Fitting a nanobody to a bacterial peptidyl-prolyl cis-trans isomerase

A site that mixes aromatic and aliphatic side chains with charged ones poses a double problem: a binder must cover the nonpolar surface while leaving polar groups either a partner or access to water. This nanobody faced such a site on a bacterial peptidyl-prolyl cis-trans isomerase.

Target sequence: MKRMKQLFLTLSFFFFVTGLSAEELLIQDTKQGLGKEAIRGTTVVVHYTGKLTNGKVFDSSVDRGEPFSFQLGQGQVIQGWERGIMGMKEGGKRKLTIPPKYGYGDRAVGPIPANSTLVFDVELIKVK

Starting nanobody: EVQLLESGGGEVQPGGSLRLSCAASGSTISNASMSWYRQAPGKQREWVSTIPSPSLILYAESVKGRFTISRDNAKNTLYLQMSSLRAEDTAVYYCARERRPLVGPNYEPDYWGQGTLVTVKP

Computed backbone of the complex, before any changes:
């Protein structure tokens, strides 16, 4: 009876901890911007470097020498970017830690495995 | 319209080598993110290698050290040099042009080739 209860509690604890694990978007300002604010409906121009939690870089607009432009709030990018770039000001930089539900979910995307947490360094170049 | 045409597949003995080509038309690939994928019989398509930019090259662990991705901008052609081939490398190999990872959760590459079959005899 005691051993069965301990095993059941251990399984419940593991399941409970898994259900409470940090599935939240983490947004860390690394440099404050002073220019125009990125809000819903604005077109933003960014530089980014994307990597996996093991540090492997899978894409970088900086390495390519070509910034990326998109309109906020239009579903053109992953949800971690929509939420994580909202409120940035021109010249600002953020580190975004994006769990799968705000990224690509359970899909593998090129060098990005299924169920990956993504880490982006993002610099807001311009708000149009 | 961008079109991608793979060639260079065939039968090879274990330990052998093949060079796959992907001729692109309709636009240049020099600044594009270009990839190789493969699909073995009865398996899901899997990523093999990507060249996202001139100085960044990525490989799946299963092929690292054996496969080399490259491109020739003058010929507008992507290559996959495969060496030390094994039975598990048997697959249809696809060339693809990637969108950037900022597309929504229903990501798919922009363009796919038709594929070229590589068979490594047991």

All structures and binding outcomes here came from computation, not experiment. Residues are numbered sequentially along each chain, without an antibody numbering scheme. Mutations always refer to the binder, and each trial was built on and compared with the baseline, the best design up to that point.

1. L58F/G104L/Y107K ranked far worse than the starting design. The phenylalanine at binder position 58 kept leucine's contacts with target F58 and P111 and added K56 and V57. Binder L104 gained a backbone hydrogen bond to target Y104, but K107 lacked the tyrosine's backbone bond to target R107, and framework Y37 lost target G110. No single mutation could be blamed.

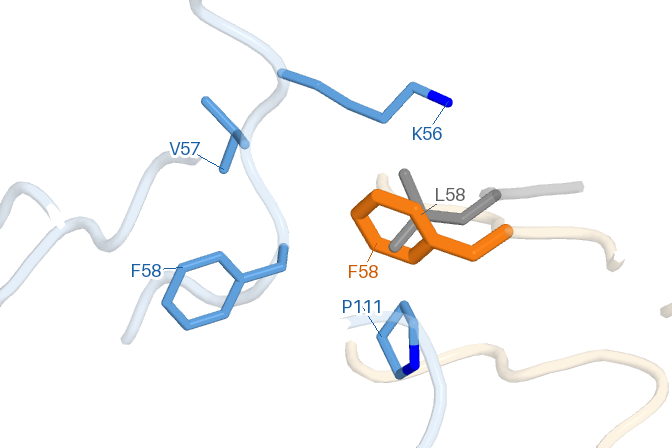
L58F beside target K56, V57, F58 and P111, with the old side chain gray, the new one orange and target residues blue. Dashes in these pictures mark polar contacts in a single prediction; some don't hold up in repeat predictions, and the text doesn't count them.

2. S53W/S55K/N106Q ranked worse. Both CDR2 serines had hydrogen-bonded to target D63. The tryptophan instead lay against target D63 and R64, while the lysine hardly reached D63, and binder position 106 stayed peripheral. Taking two hydroxyl partners from a carboxylate probably cost more than the new packing returned.

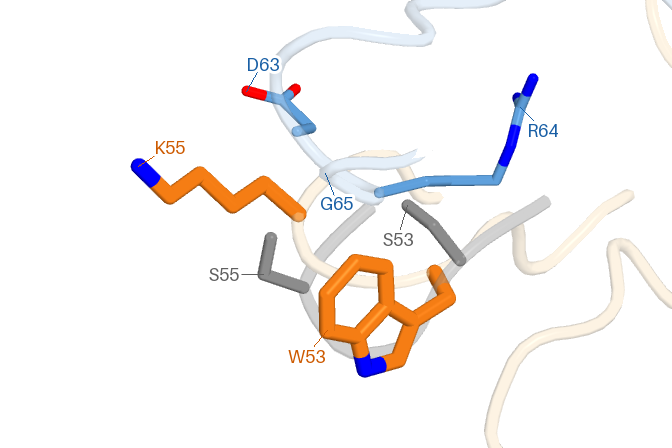
S53W and S55K near target D63, R64 and G65.

3. P101S left the ranking about unchanged and was not kept. This CDR3 proline had rested against target Y48, whereas serine hydrogen-bonded to Y48 and touched target F68. Binder L102 and V103 gained contacts, but R100 stopped packing against target R64, so gains and losses may have cancelled.

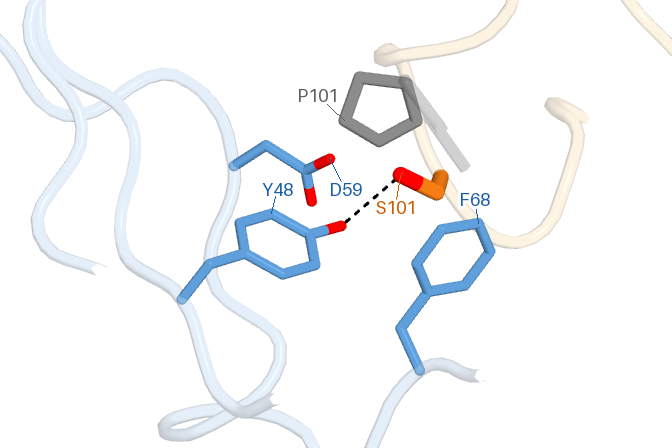
P101S with target Y48, D59 and F68, the old binder superimposed on the new pose.

4. P52V/L102Y/P105A ranked better and became the baseline. In CDR3, L102 had only grazed target Y104, but tyrosine reached target F58, D59, V109, P111 and I112 and made a backbone hydrogen bond to D59. Binder A105 exchanged proline's backbone bond to target R107 for one to the Q76 backbone, and also met target V77. Binder position 52 remained marginal. A broad ring covering largely nonpolar surface was a plausible source of the gain, although it was not tested alone.

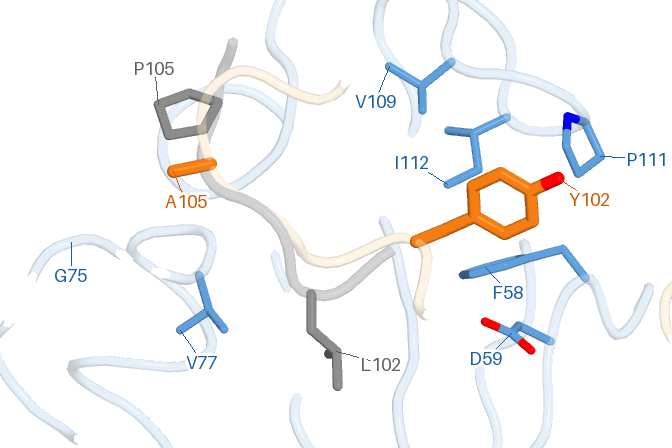
L102Y and P105A among target F58, D59, V77, V109, P111 and I112, the old binder superimposed on the new pose.

5. With P101D/V103S, the design ranked worse. Binder V103 had nestled against target V77, W81 and F120, with backbone hydrogen bonds to I78 and Y104; serine retained only the W81 contact. Binder D101 kept target F68 but lost Y48, and the intervening Y102 also shed contacts. Serine was probably too small and polar for this hydrophobic pocket, and aspartate may have been costly to desolvate.

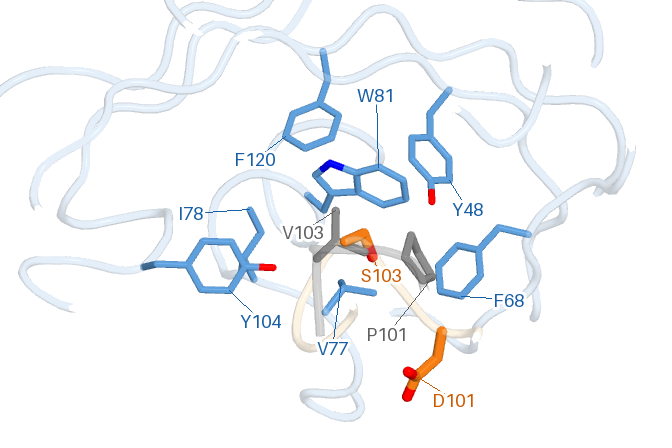
V103S and P101D with target Y48, F68, V77, W81 and F120.

6. A32Y/L58E/N106R ranked far worse. The complex could not be modelled reliably, so the new contacts were unknown. Of the replaced residues, only binder L58 had been well engaged, against target F58 and P111. A carboxylate would suit those nonpolar rings poorly, although the other mutations could have contributed.

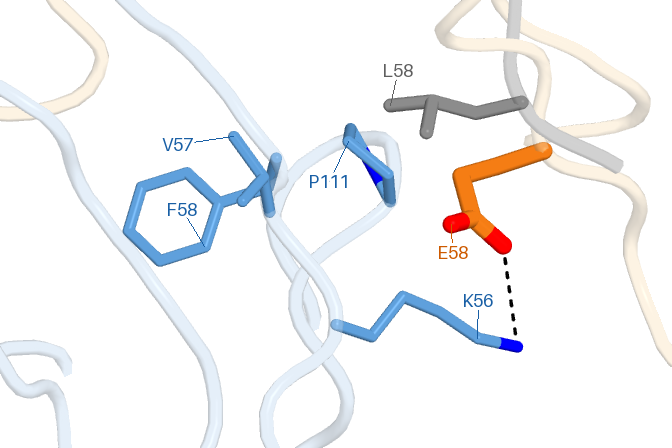
L58E with target K56, V57, F58 and P111.

7. The pair P101Q/V103I ranked far worse. Binder Q101 lost proline's contact with target Y48. Isoleucine preserved valine's backbone bonds and its contacts with target W81 and F120, but traded V77 for Y48 and F68. Either the longer polar side chain or the extra methylene may have disturbed the seating of CDR3.

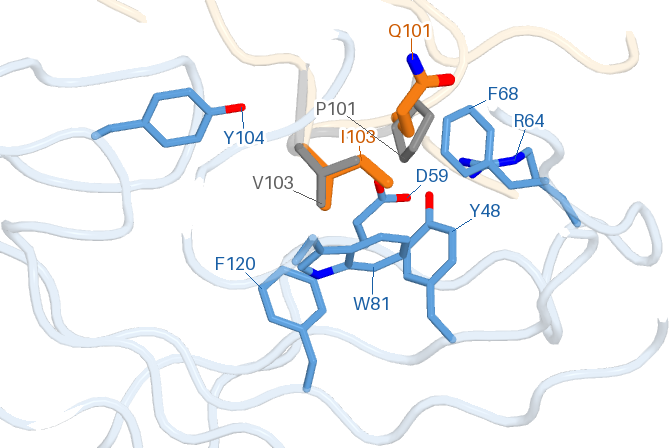
V103I and P101Q near target Y48, D59, F68, W81 and F120.

8. S53V/L56T/Y107S gave a design that ranked far worse. Binder Y107 had covered target Y104 and V109 and made a backbone bond to R107, whereas serine offered only a hydrogen bond to target Y104. Binder T56 largely gave up leucine's packing against target V57 and D59, while V53 gained target R64. The loss of nonpolar cover in both CDR2 and CDR3 was a likely cause.

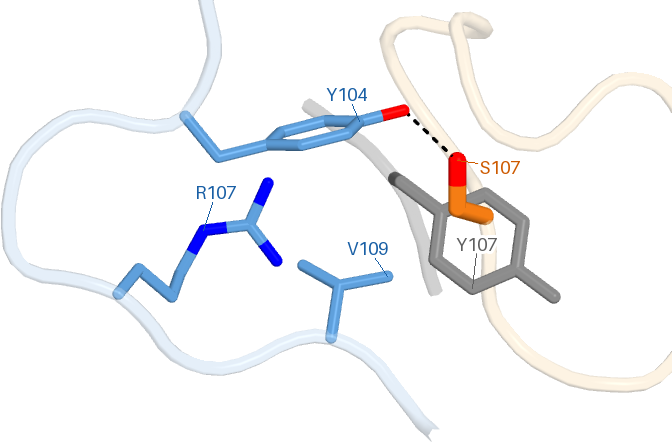
Y107S beside target Y104, R107 and V109.

9. T50R/V103I ranked far worse as well. In CDR2, threonine had brushed target P111, and arginine found no steady partner on the target. Isoleucine kept valine's contacts and added target F68, while binder Y37 lost target G110. These modest changes did not explain so large a drop. V103I was shared with trial 7, making it suspect without isolating it.

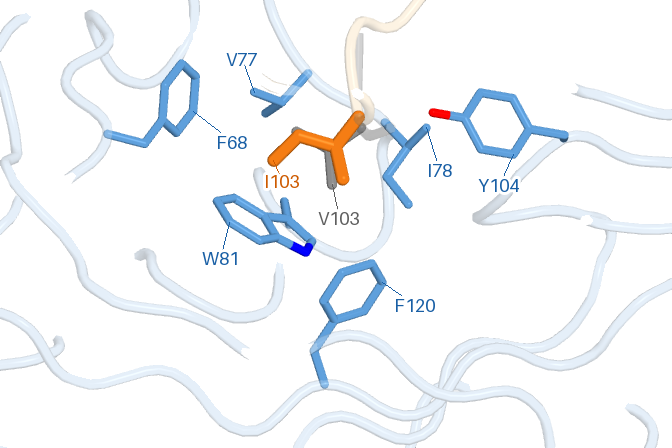
V103I among target F68, V77, I78, W81, Y104 and F120.

10. G104F ranked better and was carried forward. This CDR3 glycine had supplied a backbone hydrogen bond to target Y104. Phenylalanine preserved that bond and laid its ring against target F68. As the only mutation, it earned the credit, probably by burying aromatic surface that glycine could not reach.

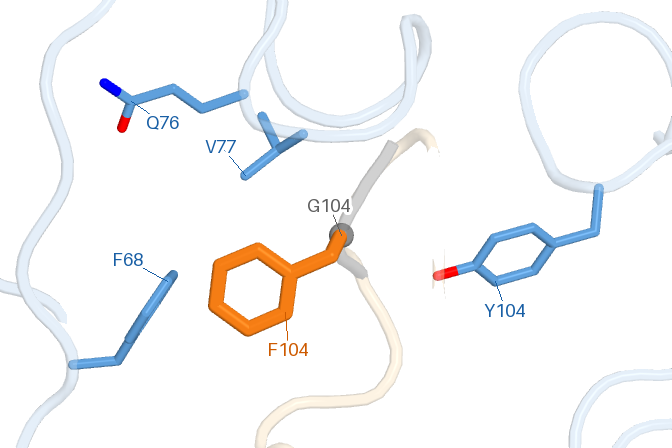
G104F with target F68, Q76, V77 and Y104.

11. Against the new baseline, L56Q/R100K ranked far worse. Glutamine replaced leucine's packing against target V57 and D59 with a hydrogen bond to the V57 backbone. Lysine formed a salt bridge with target D59, but lost arginine's bond to the target S60 backbone and remained near the positive target R64. Binder Y102 also lost target V109. The new polar interactions apparently failed to repay these losses.

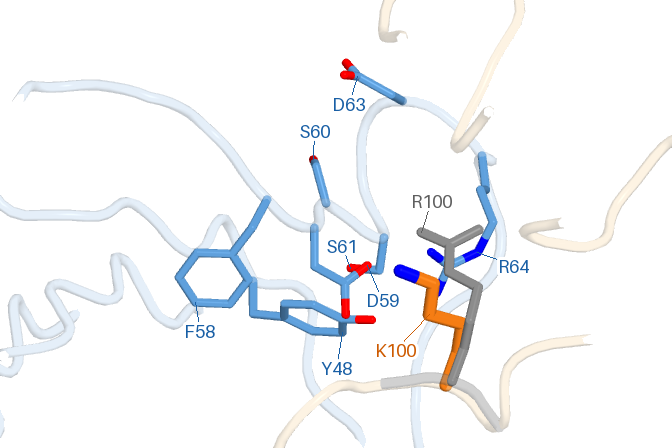
R100K near target D59, S60, D63 and R64.

12. V103Q alone ranked far worse. Glutamine still touched target W81 and F120 and kept the backbone pairing with I78, which it now also packed against. However, it lost target V77 and the backbone bond to target Y104. Burying an amide without hydrogen-bond partners in a hydrophobic pocket was the likely penalty, consistent with the serine result in trial 5.

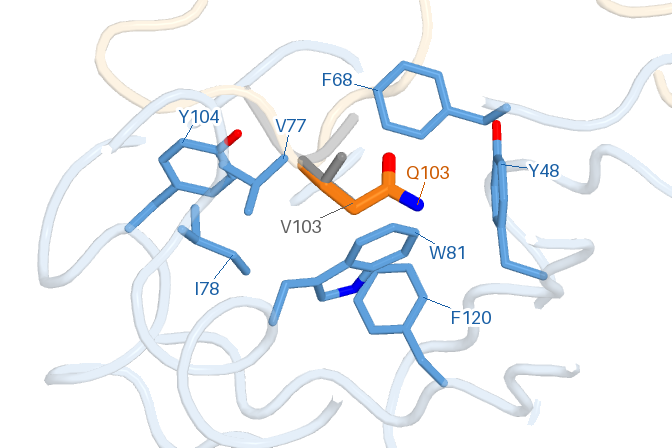
V103Q among target V77, I78, W81, Y104 and F120.

13. The combination S55H/R100Q/Y102K ranked worse. Binder K102 retained most of the tyrosine's contacts, presumably through its methylene chain, but no longer packed against target D59. Binder Q100 avoided the like charge beside target R64 but lost the bond to target S60, and binder position 55 stayed marginal. That missing bond, or a flexible charged chain standing in for a ring, could have accounted for the decline.

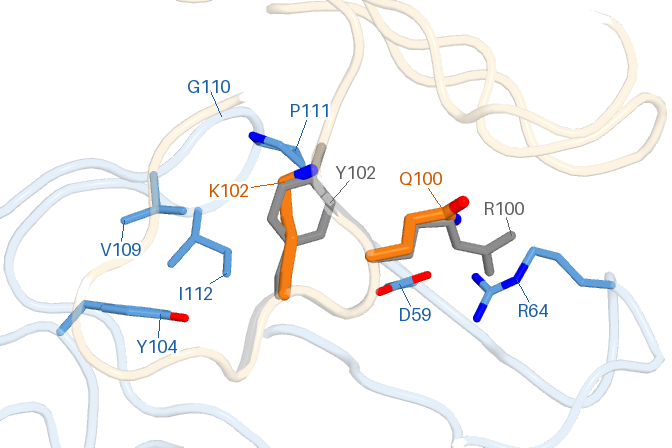
Y102K and R100Q with target D59, R64, V109, P111 and I112.

14. L58F/F104Y ranked far worse. The new tyrosine made the same contacts with target F68 and Y104 as phenylalanine had. Binder F58 added target K56 to leucine's contacts, while binder L56 lost target D59. The contacts offered little explanation. L58F had also accompanied the large drop in trial 1, but a cost from the added hydroxyl could not be excluded.

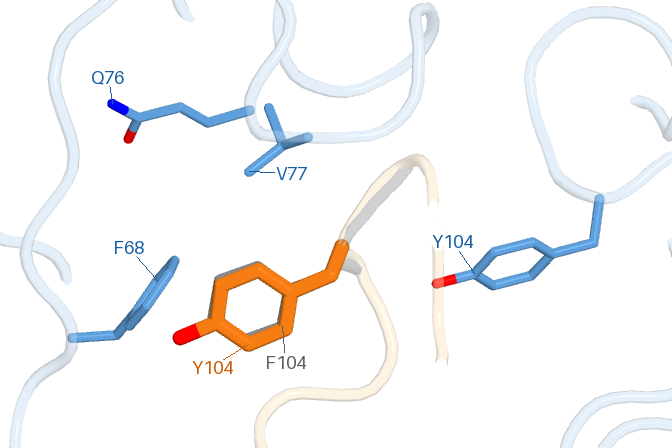
F104Y beside target F68, Q76, V77 and Y104.

15. S33I/P101S ranked better, and both mutations joined the baseline. In CDR1, S33 had made no lasting contact, whereas isoleucine reached target R64. Binder S101 kept proline's contact with target F68 and hydrogen-bonded to Y48 and D59. Binder R100 exchanged its like-charge approach to target R64 for a backbone hydrogen bond, although binder Y102 lost target I112. Improved polar pairing may have helped. Because P101S had been neutral on a different baseline, the gain could not be assigned to either mutation alone.

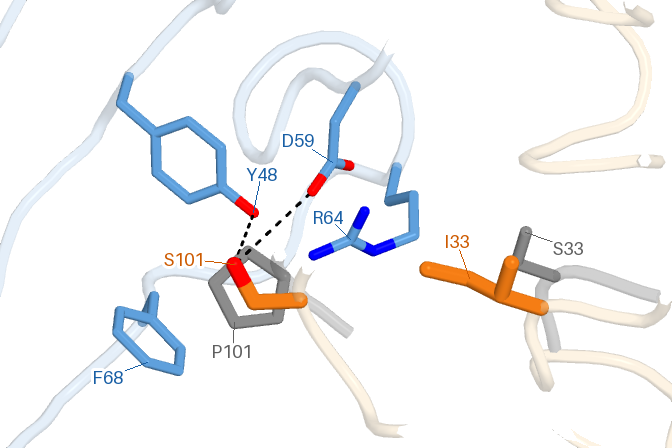
P101S and S33I with target Y48, D59, R64 and F68, the old binder superimposed on the new pose.

16. V52Y/V103W ranked far worse. Binder Y52 engaged target F58 and D59, which valine had only skimmed. Tryptophan reached target Y48, F58, D59 and I112 but abandoned F68 and V77. Its CDR3 neighbours lost interactions too: S101 its bond to target Y48, Y102 its backbone bond to target D59, and A105 its contact with target V77. The bulky indole probably displaced the loop around it.

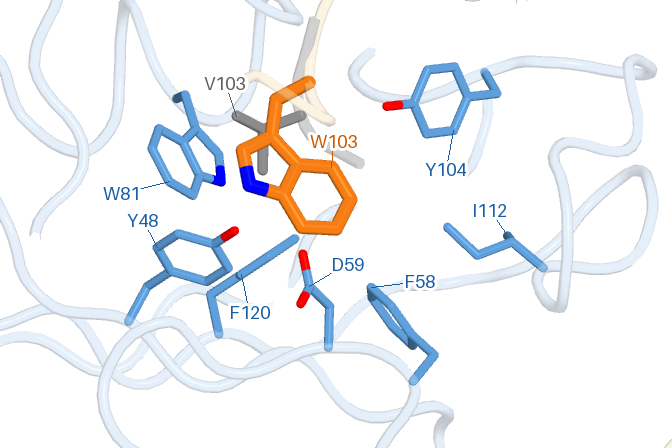
V103W among target Y48, F58, D59, W81, I112 and F120.

The best design overall came from trial 15. It carried S33I/P52V/P101S/L102Y/G104F/P105A, ranked far better than the start and had a confidently predicted interface.

Final nanobody: EVQLLESGGGEVQPGGSLRLSCAASGSTISNAIMSWYRQAPGKQREWVSTIVSPSLILYAESVKGRFTISRDNAKNTLYLQMSSLRAEDTAVYYCARERRSYVFANYEPDYWGQGTLVTVKP

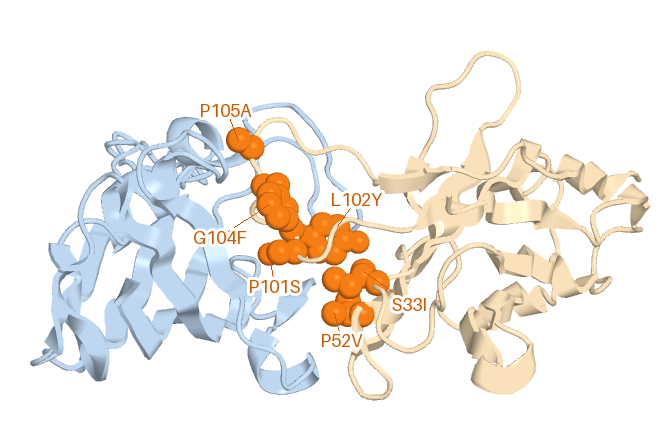
The final complex, with the target pale blue, the binder pale orange and side chains that differ from the start as orange spheres.

The predictions favored an interface carried mainly by CDR3, with a compact hydrophobic residue between two aromatic rings. Binder V103 sat against target F68, V77, W81 and F120, flanked by Y102 on target F58, D59 and P111, and by F104 on target F68. Around this core, the preferred design placed a small hydroxyl at binder position 101 for target Y48 and D59, alanine at 105 by target Q76 and V77, tyrosine at 107 over target Y104 and V109, and arginine at 100 to bond with the target backbone. Aliphatic residues at binder positions 33, 56 and 58 extended the packing, serines at 53 and 55 met target D63, and framework Y37 and W47 covered the target loop at G110.

The clearest thing to avoid was a polar side chain at binder position 103. On evidence from combined mutations only, the predictions also disfavored anything larger than valine there, phenylalanine or glutamate at 58, polar replacements at 56, aspartate or glutamine at 101, and loss of the ring at 102 or 107. Added contacts did not by themselves improve predicted binding, which tended to benefit when a side chain matched the local chemistry and left the CDR3 core seated.